The starting design is a 93-residue minibinder that lies against the 50S ribosomal protein L30 of Candidatus Woesearchaeota, using its first and third helices.

Target: MAKKQKAQDQQVVGEDSTLKELRQKITDNKVVLGTERVLKALREQAVERVLVARNCPDQIRNDLVHYAALVNIPIITLGLNNEELGVFCKKNFFVSVLATQ

Starting design: DDEDEEDDEEEDDELEEMLDNARDNYLQFEENFRDEGLFDERMKEFEELYNEFKSEYKRHRKHNKPRKEVLKLFHELQELVKEIMREYRRLRQ

Helix 1 runs from the target's Arg37 and Lys91, past Thr35, to Pro57 and Ile60, while helix 3 rests on the target's Phe93 and Phe94. All structures here are computed, and each outcome is a prediction drawn from the modelled interface, not a measurement. Mutations are in the binder, and each step is compared with the parent sequence, the best design so far.

The first step is N21S+L27V. Asn21 touches the target's Phe93 and hydrogen-bonds to the Phe94 backbone; Leu27 contacts its Ile60. Predicted affinity increases, and both mutations are kept. Ser21 preserves the asparagine's contacts, while Val27 adds Pro57 and Gln59. Smaller side chains may let the helix sit closer, though neither mutation is tested alone.

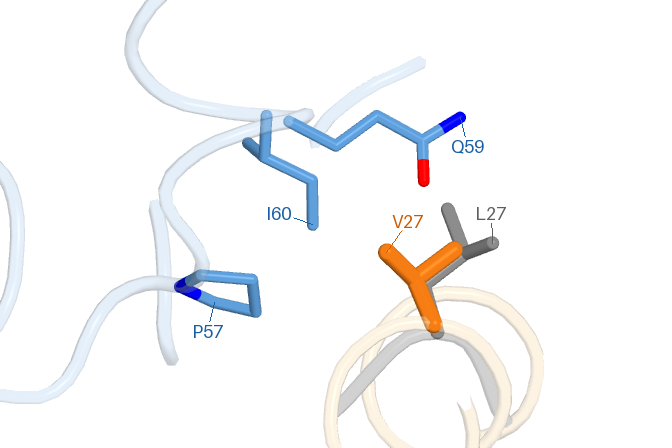
L27V beside Pro57, Gln59 and Ile60, with the old side chain gray, the new one orange and target residues blue. Each close-up shows one of several predicted models, with close polar atoms joined by dashes; the description keeps to bonds found in a majority of the models.

In E16F+Q78I, Glu16 initially grazes the target's Arg37 and Gln78 rests on its Phe93. The variant is predicted to bind more weakly. Phe16 lies against Arg37 and Ile78 still meets Phe93, so the contacts offer no clear explanation.

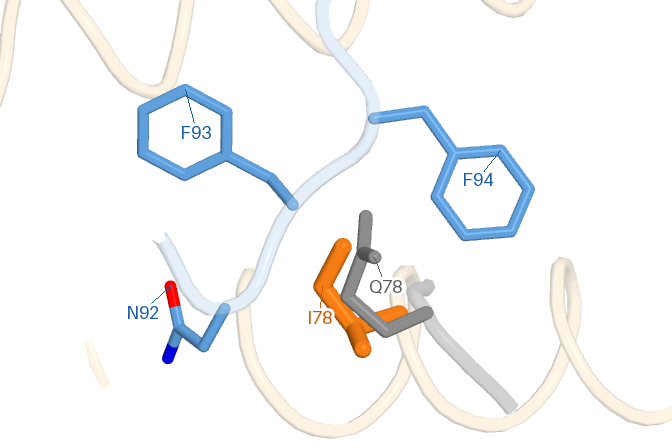
Q78I near target Asn92, Phe93 and Phe94.

Next comes N25H+E31F. Asn25 skims the target's Asn82 and Phe94; Glu31 contacts its Pro57 and hydrogen-bonds to the backbone of Asp58 and Gln59, close to Asp58's negative charge. Predicted binding is essentially unchanged. His25 meets Phe94 and Phe31 touches only Gln59. Relief from repulsion may offset the lost hydrogen bonds.

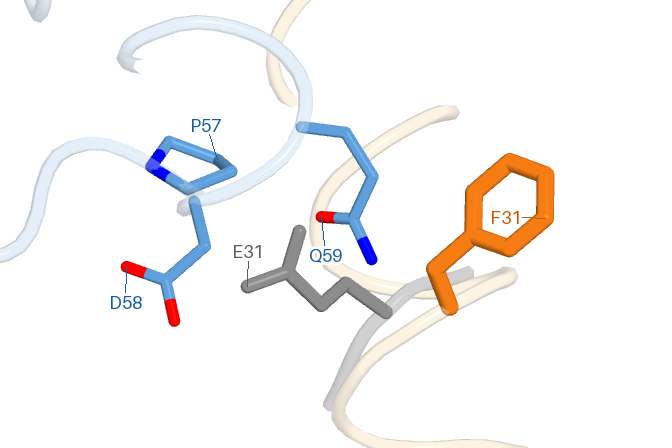
E31F beside target Pro57, Asp58 and Gln59.

E17A+S21V replaces Glu17, which touches the target's Leu33, Arg37 and Phe93 and pairs with Lys91, and Ser21, which bonds to its Phe94 backbone. Predicted affinity holds steady. Ala17 retains only Arg37, and Val21 only Phe93. Both polar interactions appear dispensable here, unless nonpolar contact from the valine masks a cost.

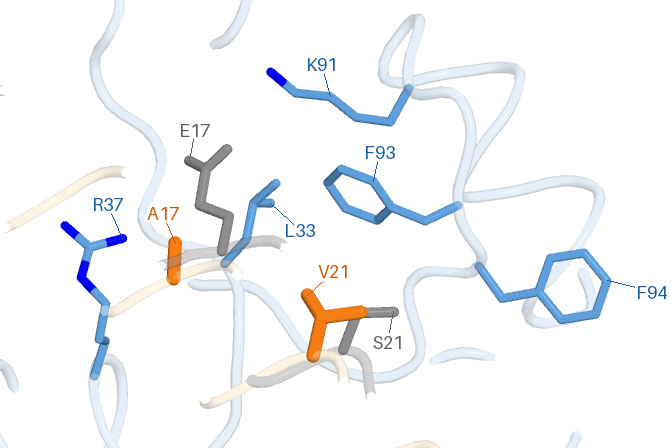
E17A+S21V with target Leu33, Arg37, Lys91, Phe93 and Phe94.

D24E+V81A alters Asp24, which hydrogen-bonds to the target's Thr35 and touches Ile60, and Val81, which contacts its Phe94. The pair is predicted to stabilize the complex and joins the parent sequence. Glu24 keeps the Thr35 bonds, gains one to the Ser96 backbone and reaches Val97, while Ala81 still meets Phe94. The glutamate's extra length is a plausible cause, although Ala81 may contribute.

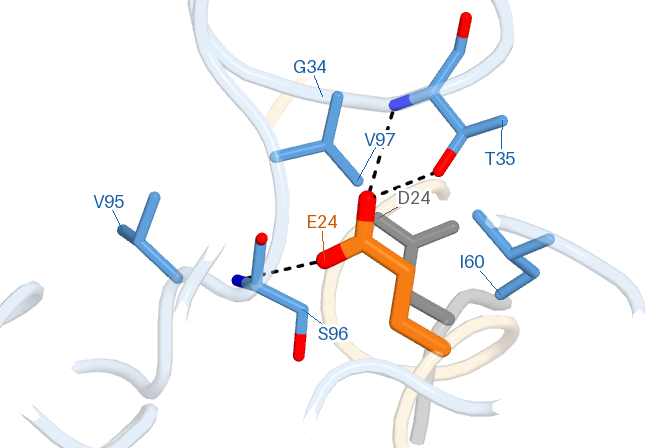
D24E among target Thr35, Ile60, Ser96 and Val97.

R23K+N64K changes Arg23, salt-bridged to the target's Glu36, and Asn64, a loop residue without a lasting contact. There is no appreciable predicted change. Lys23 only brushes Glu36 and Lys64 stays clear, suggesting that this bridge contributes little.

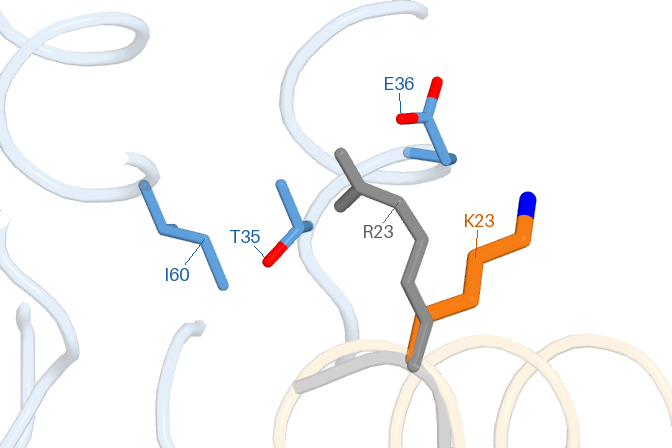
R23K near target Thr35, Glu36 and Ile60.

E24L+V27A replaces Glu24, bonded to the target's Thr35 and Ser96, and Val27, set against its Pro57, Gln59 and Ile60. A large predicted loss follows. Leu24 fills similar space but cannot make the hydrogen bonds, and Ala27 reaches only Pro57. Nearby, the binder's Asp20 loses its bond to the Arg37 backbone. Unsatisfied polar groups and thinner packing probably both matter.

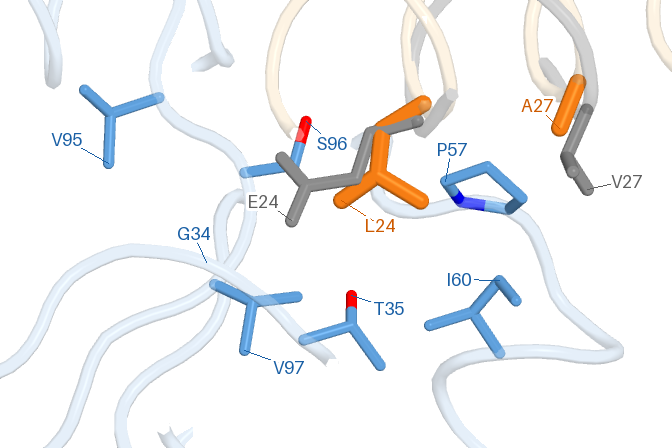
E24L+V27A with target Thr35, Pro57, Ile60, Ser96 and Val97.

Before D13F+R23Q, Asp13 and Arg23 form salt bridges with the target's Arg37 and Glu36, respectively. The variant is predicted to bind about as well as the parent sequence. Both new residues make only glancing contact, consistent with peripheral ion pairs that water can readily replace.

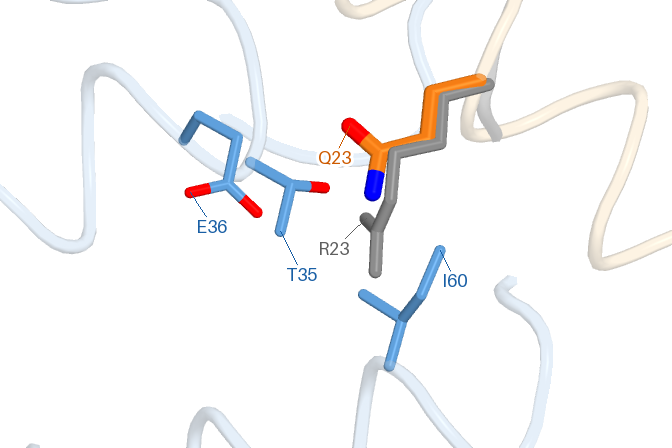
R23Q near target Thr35, Glu36 and Ile60.

D20Y+E31V changes Asp20, which hydrogen-bonds to the target backbone from Thr35 to Arg37, and Glu31, bonded to it at Asp58 and Gln59. The result is a much poorer predicted binder, in a different pose. Tyr20 leans on Glu36 and Arg37, Val31 on Pro57, and neither keeps those bonds. Since position 31 tolerated phenylalanine, the likelier culprit is the bulky ring displacing a carboxylate that accepts bonds from backbone amides.

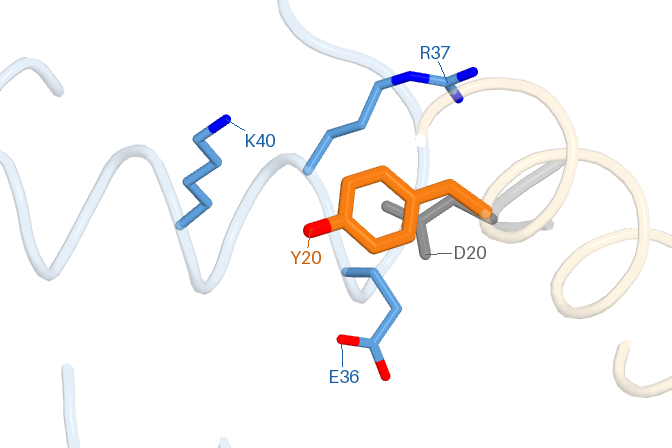
D20Y near target Glu36, Arg37 and Lys40, with the old binder overlaid on the new pose.

E31R+A81S reverses the charge of Glu31, next to the target's Asp58, and adds a hydroxyl to Ala81, next to its Phe94. Predicted affinity hardly moves. Arg31 grazes Gln59 without pairing with Asp58, and Ser81 scarcely meets Phe94. The binder's Arg89 gains a salt bridge to the target's Glu83, perhaps compensating.

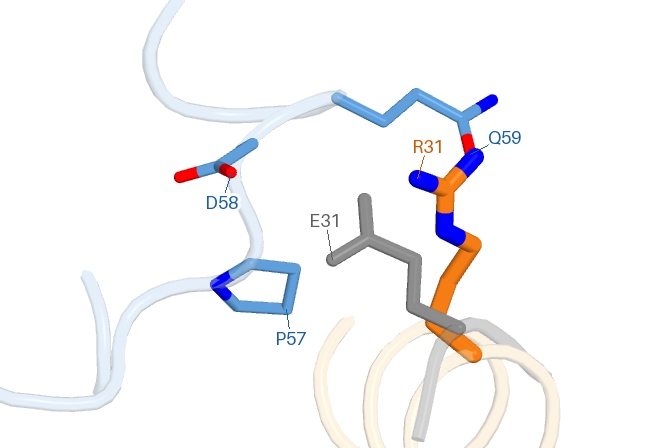
E31R beside target Pro57, Asp58 and Gln59.

E17D+E31D shortens Glu17, paired with the target's Arg37 and Lys91, and Glu31, bonded to its backbone. This is predicted to destabilize the complex greatly. Asp17 keeps Arg37 and Phe93 but loses Lys91 and Leu33, while Asp31 stays near Asp58's charge without hydrogen bonds. The binder's Asp20 also loses its backbone bonds, suggesting that the disturbance spreads.

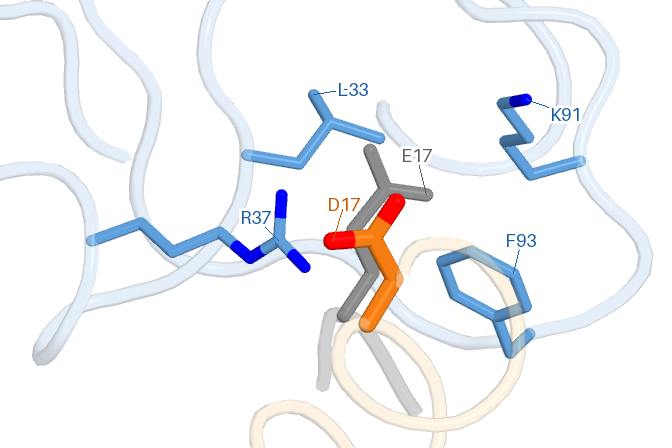
E17D with target Leu33, Arg37, Lys91 and Phe93.

D20E+V27I lengthens Asp20, on the target's Thr35–Arg37 backbone, and Val27, beside its Pro57, Gln59 and Ile60. The predicted effect is neutral. Glu20 still bonds to Thr35 and Glu36, and Ile27 keeps the valine's partners, so modest growth seems acceptable when the chemistry is preserved.

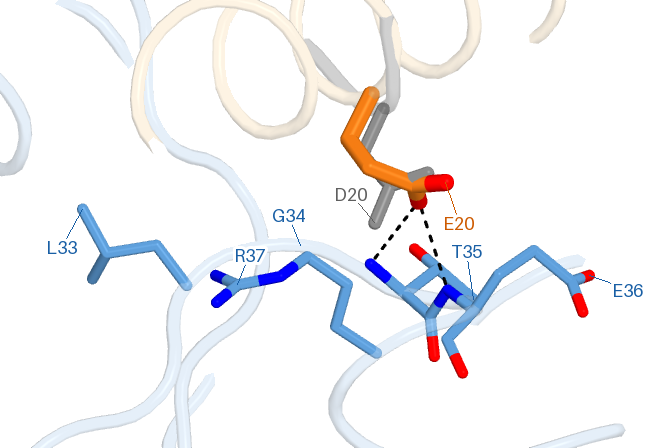
D20E along target Leu33 to Arg37.

E9L+Q28L replaces Glu9, in a loop with no persistent contact, and Gln28, which hydrogen-bonds to the target's Asn82. The variant is predicted to bind more tightly and becomes the parent sequence. Leu9 remains unengaged, whereas Leu28 settles against the target's Pro57. Covering the proline's nonpolar ring may be worth more than the lost bond, though an indirect effect of Leu9 is possible.

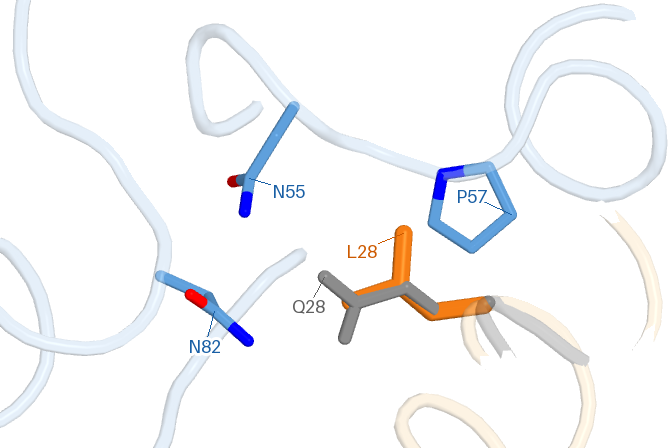
Q28L near target Asn55, Pro57 and Asn82.

In M18I+D35G, Met18 starts against the target's Phe93 and Asp35 lies in a binder loop off the interface. The prediction shows neither gain nor loss. Ile18 keeps the Phe93 contact, apparently an adequate nonpolar substitute, and Gly35 stays apart.

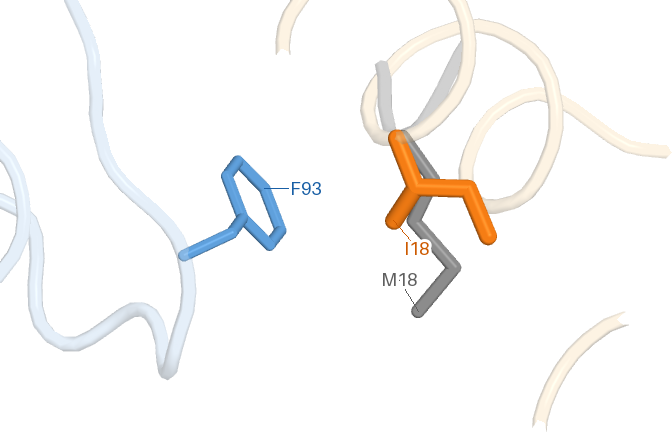
M18I beside target Phe93.

D13W+L28T changes Asp13, paired with the target's Arg37, and Leu28, on its Pro57. Predicted binding stays level. Trp13 only skims Arg37 and Lys91, while Thr28 still touches Pro57, which suggests that this contact does not require leucine.

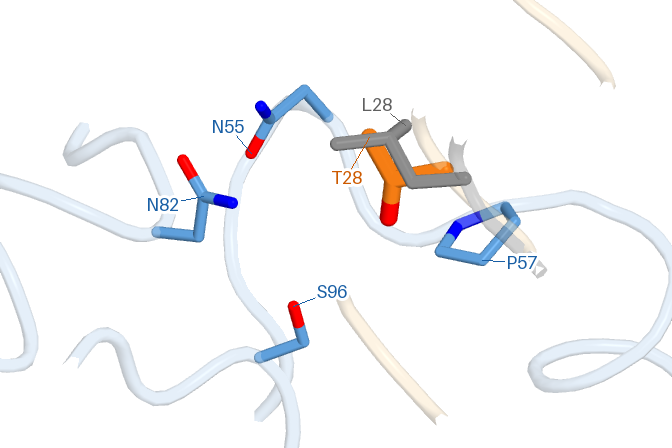
L28T with target Asn55, Pro57, Asn82 and Ser96.

E17W+M18V removes Glu17, which bridges the target's Arg37 and Lys91, and shrinks Met18, on its Phe93. Predicted affinity decreases. Trp17 lies against Lys91 and Phe93 with no salt bridges, and Val18 keeps Phe93. Because alanine was tolerated at position 17, awkward bulk or the smaller Val18 seems a better explanation than lost charge alone.

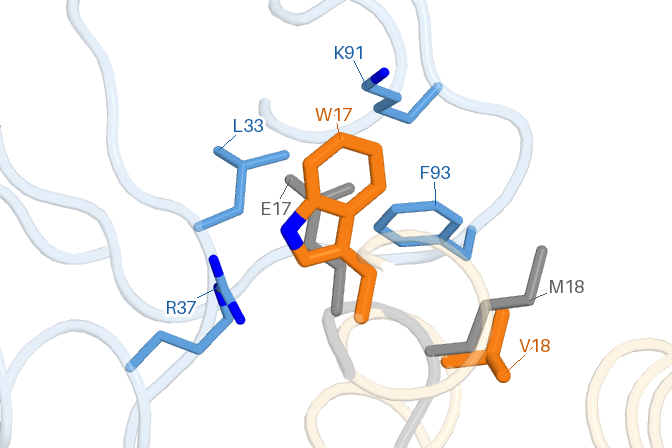
E17W+M18V with target Leu33, Arg37, Lys91 and Phe93.

E17D+Q78S shortens Glu17, between the target's Arg37 and Lys91, and Gln78, on its Phe93. The predicted loss is large. Asp17 again misses Lys91 and Leu33, and Ser78 loses touch with the target. Alanine also lacked those contacts, so aspartate may do harm by holding a charge in an unsuitable spot, though it is never tested alone.

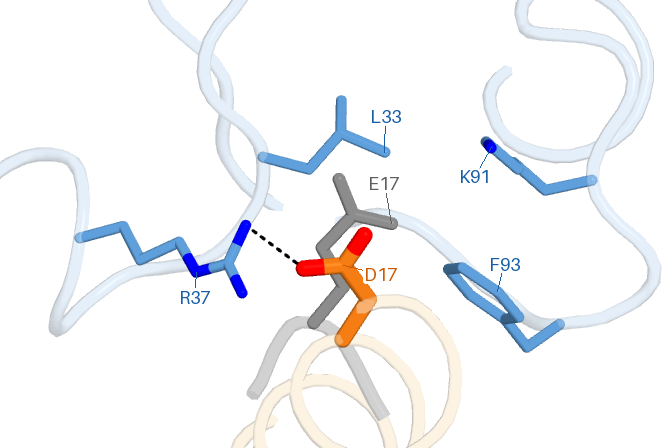
E17D amid target Leu33, Arg37, Lys91 and Phe93.

M18I+Q78N changes Met18 and Gln78, both against the target's Phe93. Predicted affinity is comparable to that of the parent sequence. Both replacements keep that contact, and Asn78 also touches Phe94 and bonds to the Asn92 backbone. A shorter amide appears to serve equally well.

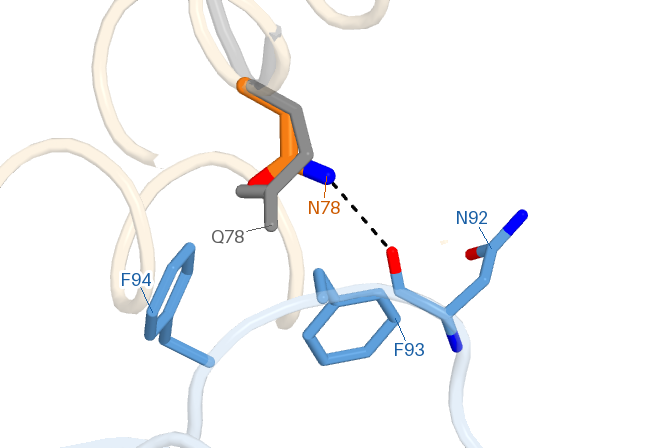
Q78N beside target Asn92, Phe93 and Phe94.

The best design carries E9L+N21S+D24E+L27V+Q28L+V81A. It is a far better predicted binder than the starting design, and its interface is modelled with confidence.

Final design: DDEDEEDDLEEDDELEEMLDSARENYVLFEENFRDEGLFDERMKEFEELYNEFKSEYKRHRKHNKPRKEVLKLFHELQELAKEIMREYRRLRQ

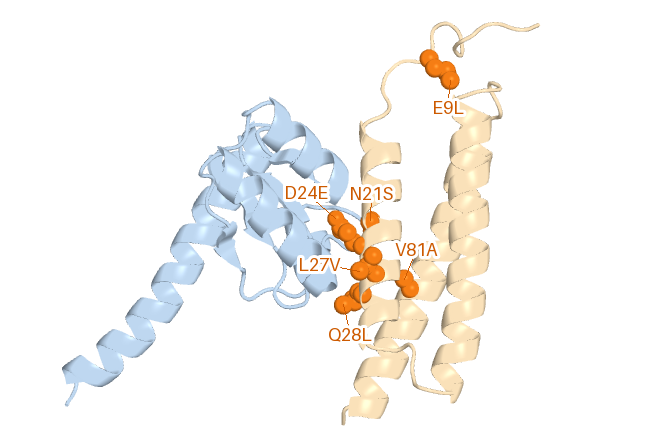
The final complex, with the target pale blue, the binder pale orange and side chains that differ from the start as orange spheres.

The predictions favor a binder whose helix 1 presents carboxylates to the target backbone: aspartate or glutamate at position 20 for Thr35–Arg37, and glutamate at 24 for Thr35 and Ser96. Glutamate suits position 17, between the target's Arg37 and Lys91, although alanine is tolerated, and a small residue suits 21. Valine or isoleucine at 27 and leucine or threonine at 28 cover the target's Pro57 and Ile60 patch. Its Phe93 is well served by methionine or isoleucine at binder position 18 and an amide at 78. Binder positions 13 and 23 are permissive, and 31 accepts phenylalanine or arginine. With the caveat that mutations came in pairs, the predictions disfavor aspartate or tryptophan at 17, tyrosine at 20, and a nonpolar residue at 24 combined with a trimmed side chain at 27.